A leucine sits exposed on a helix of Fumarase D from Budviciaceae, a greasy side chain in a site rich in arginines and glutamates. This protein, or possibly one domain of it, is our target, and the binder is an antibody Fv. All structures and outcomes here are computed predictions, untested by experiment.

Target sequence: MASAKEAIQQIIGEMVVKLCDKNLPIDRQSIIEKLLRVISKEAEGSERSRIATMALESLNRAEAKV

Starting design: VH: QVQLVQSGAEVKKPGASVKVSCKASGYSFTDYVLGWFRQAPGQGLEWIGDIALFLGQTNYNEIFKGKATMTADTSTNTAYMELSSLRSEDTAVYYCSRLPAPRGFAYWGQGTLVTVSS VL: DIQMTQRPDSLSASVGDRVTMSCKSSQSIYYGPLYNNLLTWYQQKPGQPPKLLIYWTDKRASGVPDRFSGSGSGTDFTFTISSLQPEDIATYYCQNRHGNVFTFGQGTKVEIK

This is the structural model for those sequences.
């Protein structure tokens, strides 16, 4: 099973690819919106929801350094 | 079922320190953020800080930096929050809560009353 | 830092009344047009931890009765109890998250006449 960091990197990469496929801007906000969409569609506690939530937290905590 | 069980009430004198525990069960302890909050008598809720074990990070409200210290023991699934140099205005109920990001906080500990009196 | 201001500080109403309270943020909430208002409403009864009622401005948490609703956008948010019940006596808090900073409103206390 992938480490937490690897899982976070993978789902963020998925969001970037989805943005590219849609010709949408790629930035922190657009990635967060894609992660929130994943969370809203998944059952609470599912593996994918958990990974998306961890990725979201990673992005939020990086913003705190601005 | 997700459960957060906190340690019992504490009475302390000014200048002492207190360590509140929060034992988690029913979920993958290291995969979620655990937050700490307080509520003084008759007052609203105040965020103290949180710990994200999956990132090895802690984050503190600026007003609690140097005052609060948050740690965790993954072998017992228990989080700790220690307050130093207690003053009477630190009298409050202290809560831990699991932080699912956009769905809000659905899971809270029962609260730990800390009373600081001379 | 974002400040959250609730109005009124307290209110008193009869069973069956429609109750409305507001929450205003000092800045627009951050998370884009689809989910830009990650505003949360909690109910808290004396001696109990907060209970989540509404997340993302207008979504009811599982098991929350239909009489509770939220609305709003940008900086102005509203929480409504369509028909006040005796068990709804509590203090209600709005809560915002910006980055990894959490900010609560000061609360609106609801009492029965």
């Amino acid at each position: 099973m992938a480490s937490a960091k690897e899982a976070i990197q993978q789902i963020i990469g998925e969001m970037v690819v989805k943005l590219c496929d849609k010709n949408l801007p790629i930035d922190r906000q657009s990635i967060i919106e894609k992660l929130l969409r994943v969370i809203s569609k998944e059952a609470e506690g599912s593996e994918r929801s958990r990974i998306a939530t961890m990725a979201l937290e990673s992005l939020n905590r990086a913003e705190a350094k601005v | 079922q997700v459960q957060l069980v906190q340690s019992g009430a504490e009475v302390k004198k000014p200048g002492a320190s207190v360590k509140v525990s929060c034992k988690a069960s029913g979920y993958s302890f290291t995969d979620y953020v655990l937050g700490w909050f307080r509520q003084a008598p008759g007052q609203g809720l105040e965020w103290i800080g949180d710990i994200a074990l999956f990132l090895g990070q802690t984050n503190y409200n600026e007003i609690f930096k140097g005052k609060a210290t948050m740690t965790a023991d993954t072998s017992t699934n228990t989080a700790y929050m220690e307050l130093s140099s207690l003053r009477s205005e630190d009298t409050a109920v202290y809560y831990c809560s699991r932080l699912p990001a956009p769905r809000g906080f659905a899971y809270w500990g029962q609260g730990t009353l800390v009373t600081v009196s001379s | 830092d974002i400040q959250m201001t609730q109005r009124p500080d307290s209110l008193s109403a009869s069973v069956g009344d429609r109750v409305t309270m507001s929450c205003k943020s000092s800045q627009s909430i951050y998370y884009g047009p689809l989910y830009n208002n990650l505003l949360t409403w909690y109910q808290q009864k004396p001696g109990q931890p907060p209970k989540l009622l509404i997340y993302w401005t207008d979504k009811r948490a599982s098991g929350v009765p239909d009489r509770f609703s939220g609305s709003g956008s940008g900086t102005d948010f509203t929480f409504t109890i369509s028909s006040l019940q005796p068990e709804d006596i509590a203090t209600y808090y709005c809560q915002n998250r910006h980055g990894n900073v959490f900010t609560f409103g000061q609360g609106t206390k609801v009492e029965i006449k």

Binder residues carry HC or LC, for heavy or light chain, and are numbered sequentially along each chain. Residues without a prefix, like that leucine, Leu36, are the target's. Each candidate is compared with the reference, the best design so far.

## Around the central charges

Take arginine in place of HC Asp50, histidine in place of LC Tyr30, threonine in place of LC Tyr35 and isoleucine in place of LC Arg97: better binder, worse or equivalent? Worse, by prediction.

In the reference, HC Asp50 forms a salt bridge with Arg61, LC Arg97 forms another with Glu57, and LC Tyr35 lies against Leu36 and Arg37. Giving these up plausibly hurts, but the candidate has no reliable bound structure to inspect.

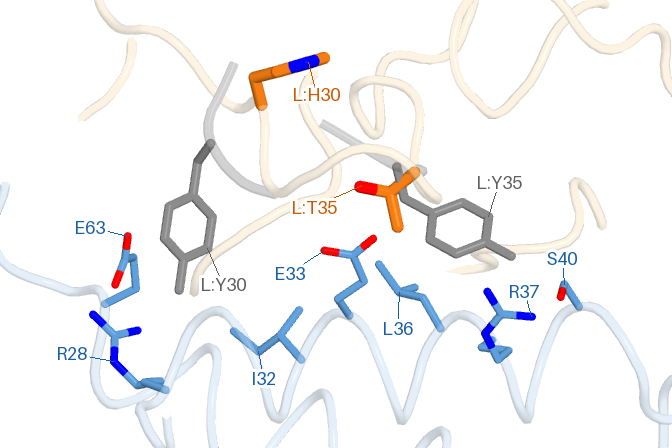
Threonine in place of LC Tyr35 and histidine in place of LC Tyr30, old side chains gray and new orange, with target residues including Glu33, Leu36 and Arg37 in blue. Throughout, dashed lines are the polar contacts of just the one model drawn; a bond that most other predictions lack is treated as absent in the text.

## Proline and arginine in CDR-H2

Should we prioritize proline in place of HC Asp50 with arginine in place of HC Phe54? No, predicted binding falls steeply.

The acid facing Arg61 goes, as does the ring resting on Met54 and Glu57. The new arrangement is uncertain, though proline cannot supply a salt bridge and arginine is a poor imitation of a hydrophobic ring.

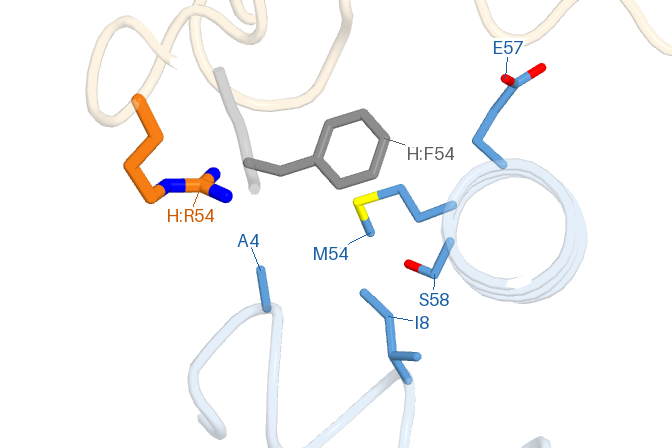
Arginine in place of HC Phe54, overlaid on the reference pose, with Met54, Glu57 and Ser58.

## The first loop of each chain

Which way does predicted affinity move with threonine in place of HC Ser28 and serine in place of LC Pro33? It stays about where it is.

Neither residue at HC 28 engages the target steadily. LC Ser33 hydrogen-bonds to Glu33, which the proline only grazes, but HC Arg98 and HC Tyr107 lose their bonds to Glu44. The gains and losses may cancel.

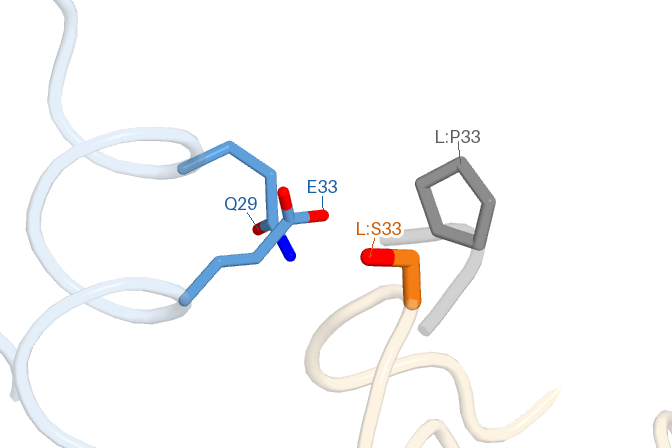
Serine in place of LC Pro33, with Gln29 and Glu33.

## Moving a proline in CDR-H3

Is the target predicted to be bound less tightly with valine in place of HC Pro102, proline in place of HC Arg103, asparagine in place of LC Thr57 and glutamine in place of LC His98? No, predicted binding is about equally tight.

Contact with Ile39 loosens, and the arginine's hydrogen bond to the Glu42 backbone disappears. Neither LC position has a steady partner before or after. Apparently the lost contacts contribute little here.

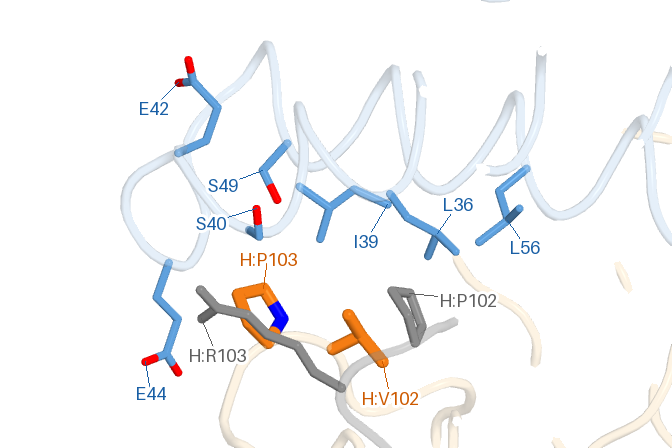
Valine in place of HC Pro102 and proline in place of HC Arg103, with Ile39, Glu42 and Glu44.

## Small residues in the third loops

Assume serine in place of HC Pro102 and alanine in place of LC Gly99. Is binding predicted to drop? No, it stays roughly level.

The serine only brushes Ile39, where the proline sits snugly, and the alanine loses the glycine's faint contacts with Asn60 and Glu63. Both positions seem to tolerate modest change.

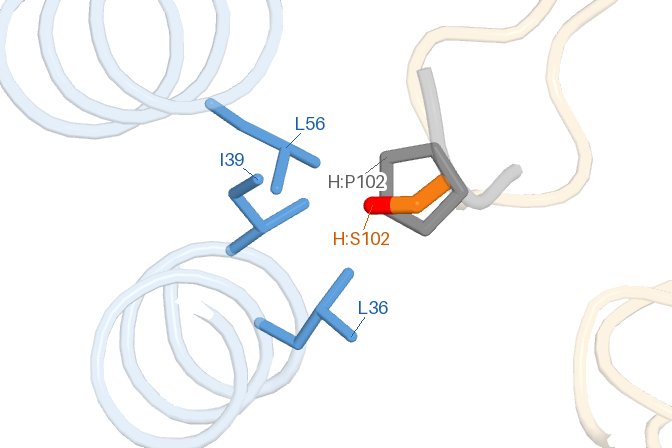
Serine in place of HC Pro102, with Leu36, Ile39 and Leu56.

## A longer acid and a plainer ring

With asparagine in place of HC Ser28, glutamate in place of HC Asp31 and phenylalanine in place of LC Tyr31, does the binder hold on as well? Yes, about as well in the prediction.

HC Asn28 skims Arg50, and the longer acid preserves the salt bridge to it. LC Phe31 stays against Ile32, trading contact with Leu36 for a backbone hydrogen bond with Gln29. This looks like an even exchange.

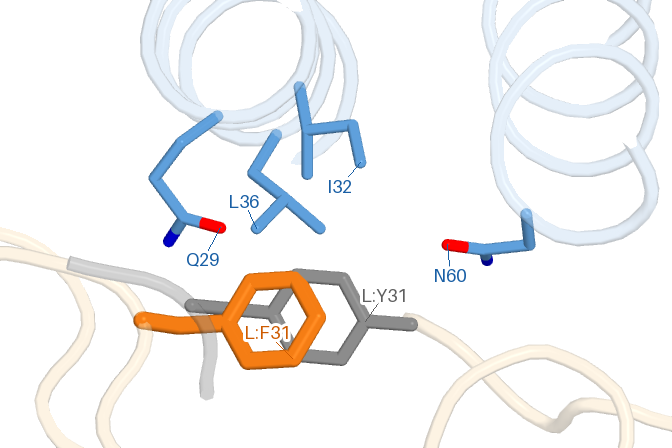
Phenylalanine in place of LC Tyr31, with Gln29, Ile32 and Leu36.

## Two alanines and a glycine

Consider asparagine in place of HC Ala52, tyrosine in place of HC Ala101 and lysine in place of LC Gly32: better, worse or equivalent? The prediction is a worse binder.

In the reference, HC Ala52 lies against Arg61, LC Gly32 grazes Gln29 and Glu33, and HC Ala101 has no steady partner. All three grow, so crowding is possible, but without a trustworthy pose that remains a guess.

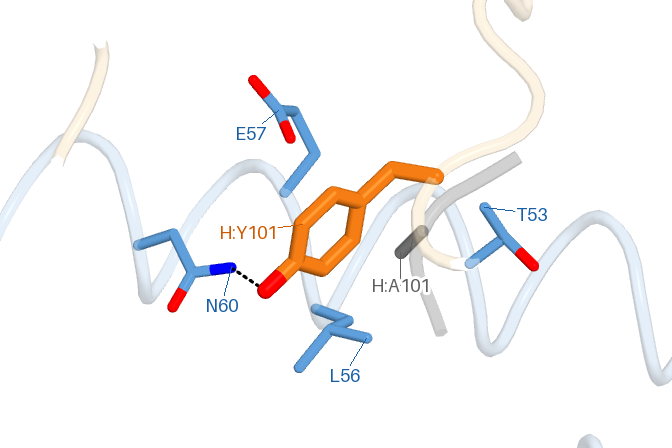
Tyrosine in place of HC Ala101, with Thr53, Leu56 and Glu57.

## CDR-H3 and both positions 31

Should we prioritize glutamate in place of HC Asp31, asparagine in place of HC Pro100, glycine in place of HC Ala101 and phenylalanine in place of LC Tyr31? Yes, predicted binding rises sharply, and this becomes the reference.

Where the proline merely brushes Thr53, HC Asn100 hydrogen-bonds to Glu44, while HC Arg98 and HC Tyr107 lose their bonds to that acid. HC Glu31 keeps Arg50, and LC Phe31 covers Ile32 and Leu36. Those two substitutions have already appeared in a neutral candidate, which points toward the pair at HC 100 and 101. Added flexibility may let the loop settle, though neither is tested alone.

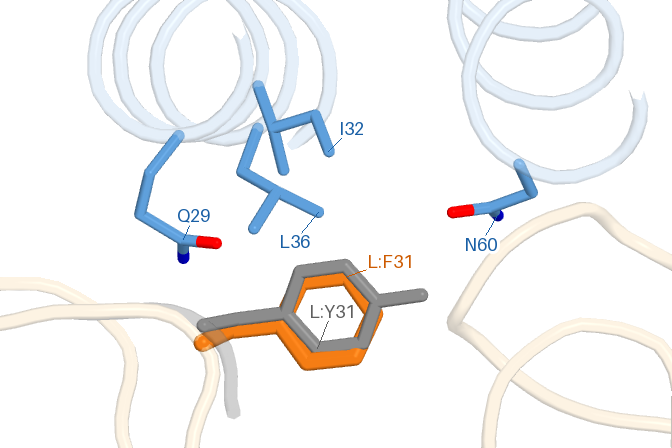
Phenylalanine in place of LC Tyr31, with Gln29, Ile32, Leu36 and Asn60.

## Charges on the light chain

Where does predicted affinity go with aspartate in place of LC Leu34, arginine in place of LC Gly99 and threonine in place of LC Asn100? Upward, and all three join the reference.

LC Asp34 turns a glancing contact with Arg37 into a salt bridge, LC Arg99 leans on Arg28, and LC Thr100 stays against Arg61. The new contacts seem to outweigh any repulsion between the two arginines, or between LC Asp34 and nearby Glu33.

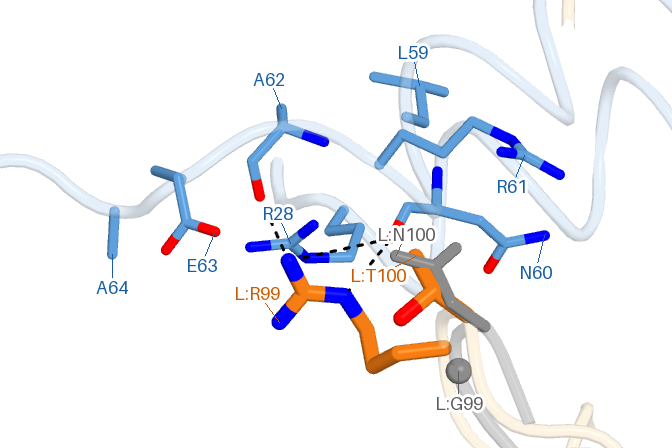
Arginine in place of LC Gly99 and threonine in place of LC Asn100, with Arg28, Asn60 and Arg61.

## Across both helices

Is the target expected to be held less tightly with glutamate in place of HC Val33, valine in place of HC Phe54, methionine in place of LC Tyr35 and threonine in place of LC Arg99? Yes, modelled binding weakens.

HC Glu33 puts an acid beside Glu57, HC Val54 hardly reaches Met54, and LC Met35 loses the tyrosine's contacts with Leu36, Arg37 and Ser40. LC Thr99 finds Asn60, and the whole pose shifts. Repulsion and lost packing may both contribute.

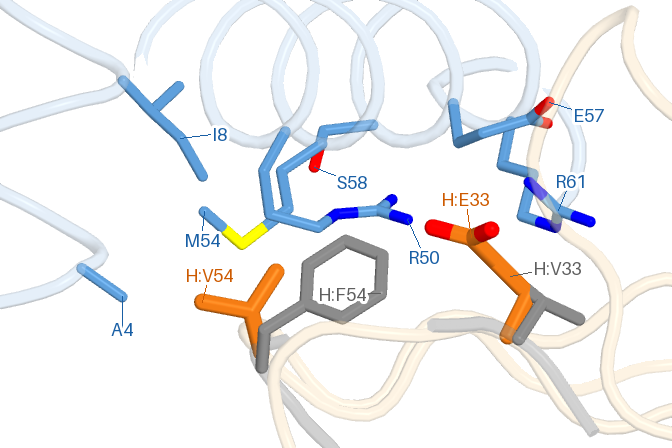
Valine in place of HC Phe54 and glutamate in place of HC Val33, with Ile8, Met54 and Glu57.

## A pair of tryptophans

Suppose we put tryptophan in place of both HC Glu31 and HC Asp50. Is binding predicted to drop? Yes, a long way.

HC Trp31 still lies against Arg50 and Met54, while HC Trp50 finds no steady partner. The salt bridges to Arg50 and Arg61 are both gone, suggesting that bulk cannot stand in for complementary charge.

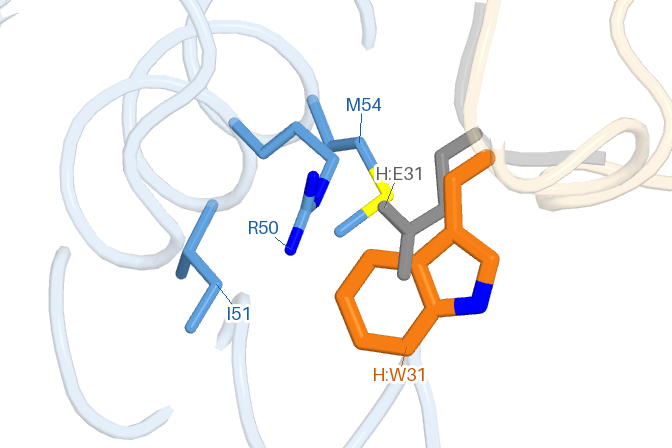
Tryptophan in place of HC Glu31, with Arg50, Ile51 and Met54.

## A methylene and a hydroxyl

With aspartate in place of HC Glu31 and phenylalanine in place of LC Tyr35, is the grip as good as before? Yes, the computed grip is much the same.

The shorter acid still pairs with Arg50. The ring stays on Leu36 but loses Arg37 and the hydrogen bond to Ser40, so the hydroxyl appears dispensable.

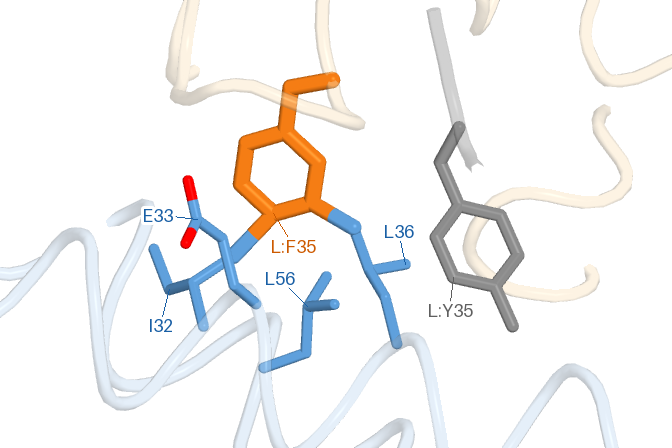
Phenylalanine in place of LC Tyr35, the reference overlaid on the new pose, with Ile32, Glu33 and Leu36.

## Glycine, histidine and lysine

Evaluate glycine in place of HC Pro102, histidine in place of LC Tyr35 and lysine in place of LC Arg99: better, worse or equivalent? Far worse, by prediction.

HC Gly102 gives up the proline's close fit against Leu36 and Ile39, LC His35 has no steady contact, and LC Lys99 leaves Arg28. Since valine and serine are tolerated at HC 102 in the starting design, losing proline may not be explanation enough. Withdrawing two neighbours of Leu36 together could matter more.

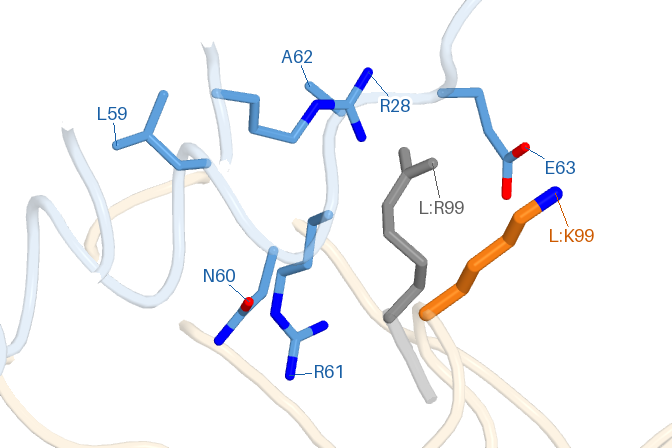
Lysine in place of LC Arg99, with Arg28, Asn60 and Glu63.

## HC 58 and LC 33

Does alanine in place of HC Thr58, with serine in place of LC Pro33, deserve priority? Yes, predicted binding rises, and both enter the reference.

HC 58 has no steady contact either way. LC Ser33 hydrogen-bonds to Glu33, while LC Phe31 gains Leu56 and HC Arg103 trades its Glu44 salt bridge for a bond to the Glu42 backbone. The same serine appears earlier without a net gain, so the altered surroundings or an indirect effect of the alanine may matter.

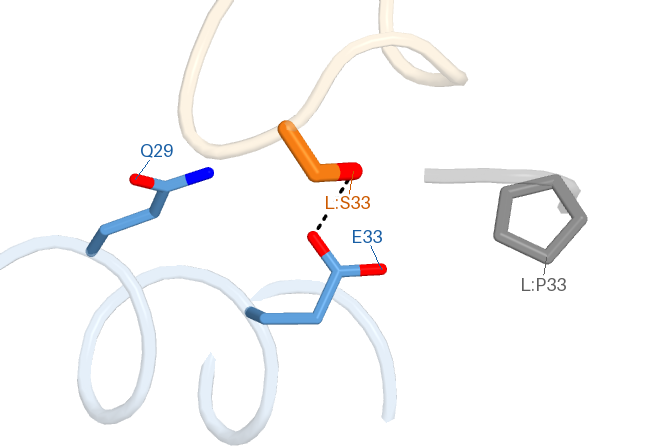
Serine in place of LC Pro33, the previous reference overlaid on the new pose, with Gln29 and Glu33.

## Side-chain shapes in CDR-H2

Which way does modelled affinity move with leucine in place of HC Phe54, isoleucine in place of HC Leu55 and glutamine in place of HC Asn59? Downward.

HC Gln59 settles against Arg61, but HC Leu54 only skims Met54, and HC Ile55 only skims Ser58, where their predecessors fit closely. This surface seems to require shape as well as hydrophobicity.

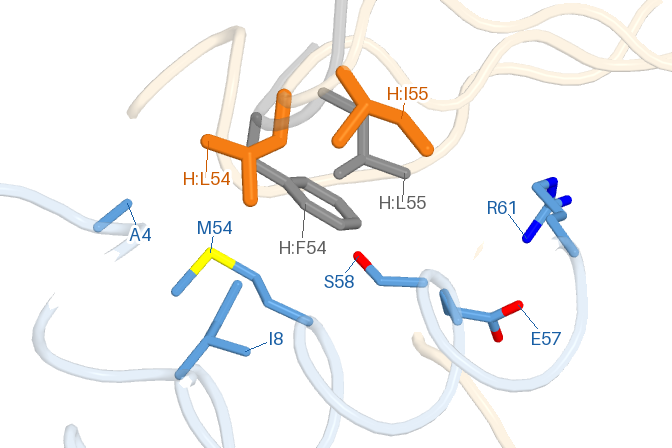
Leucine in place of HC Phe54 and isoleucine in place of HC Leu55, with Met54, Ser58 and Arg61.

## Charges on both chains

Is binding expected to be looser with arginine in place of HC Glu31, proline in place of HC Val33, and aspartate in place of both LC Asn36 and LC Arg99? Yes, it is predicted to be much looser.

HC Arg31 now faces Arg50 with a like charge. LC Asp36 gains a salt bridge to Arg37 but sets an acid beside Glu33, which loses its hydrogen bonds from LC 33 and 36. HC Pro33 preserves the valine's contacts and LC Asp99 keeps a backbone bond with Asn60, so the two new repulsions are the likelier causes.

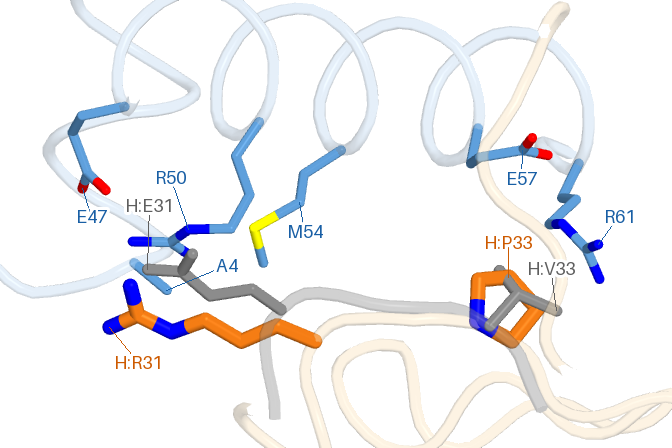
Arginine in place of HC Glu31 and proline in place of HC Val33, with Arg50, Met54 and Glu57.

## What does this target want?

The best design, predicted to bind far better than the start, carries HC Glu31, Ala58, Asn100 and Gly101, together with LC Phe31, Ser33, Asp34, Arg99 and Thr100.

Final design: VH: QVQLVQSGAEVKKPGASVKVSCKASGYSFTEYVLGWFRQAPGQGLEWIGDIALFLGQANYNEIFKGKATMTADTSTNTAYMELSSLRSEDTAVYYCSRLNGPRGFAYWGQGTLVTVSS VL: DIQMTQRPDSLSASVGDRVTMSCKSSQSIYFGSDYNNLLTWYQQKPGQPPKLLIYWTDKRASGVPDRFSGSGSGTDFTFTISSLQPEDIATYYCQNRHRTVFTFGQGTKVEIK

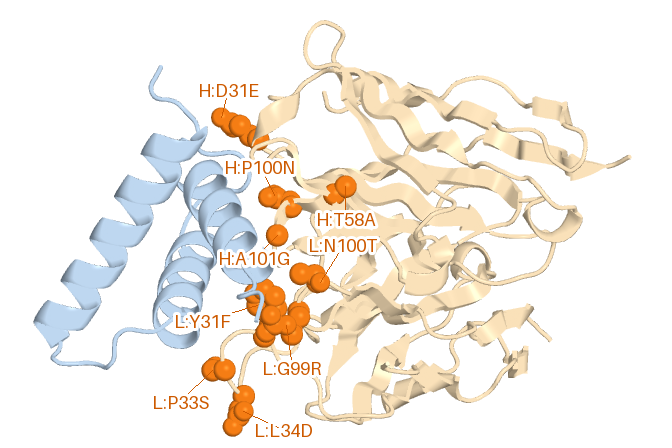
The final complex, target pale blue and binder pale orange, with side chains that differ from the start as orange spheres.

The predictions favor acids facing the target's arginines: aspartate or glutamate at HC 31 for Arg50, and aspartate at HC 50 for Arg61, with LC Arg97 answering Glu57. They favor neutral hydrogen-bond donors at LC 33 and 36 for Glu33, and asparagine at HC 100, followed by glycine, for Glu44.

For packing, they favor HC Phe54 on Met54, HC Leu55 on Ser58 and Arg61, an aromatic LC 31 on Ile32, and cover for Leu36 from HC Pro102 and LC Trp56. Tyrosine or phenylalanine looks safest at LC 35, although it is not among the final design's main contacts.

They disfavor a base at HC 31, an acid at HC 33 or LC 36, losing the acid at HC 50 or the ring at HC 54, and stripping the cover from Leu36. Each warning comes from substitutions made in groups, so treat it as an inference about that position.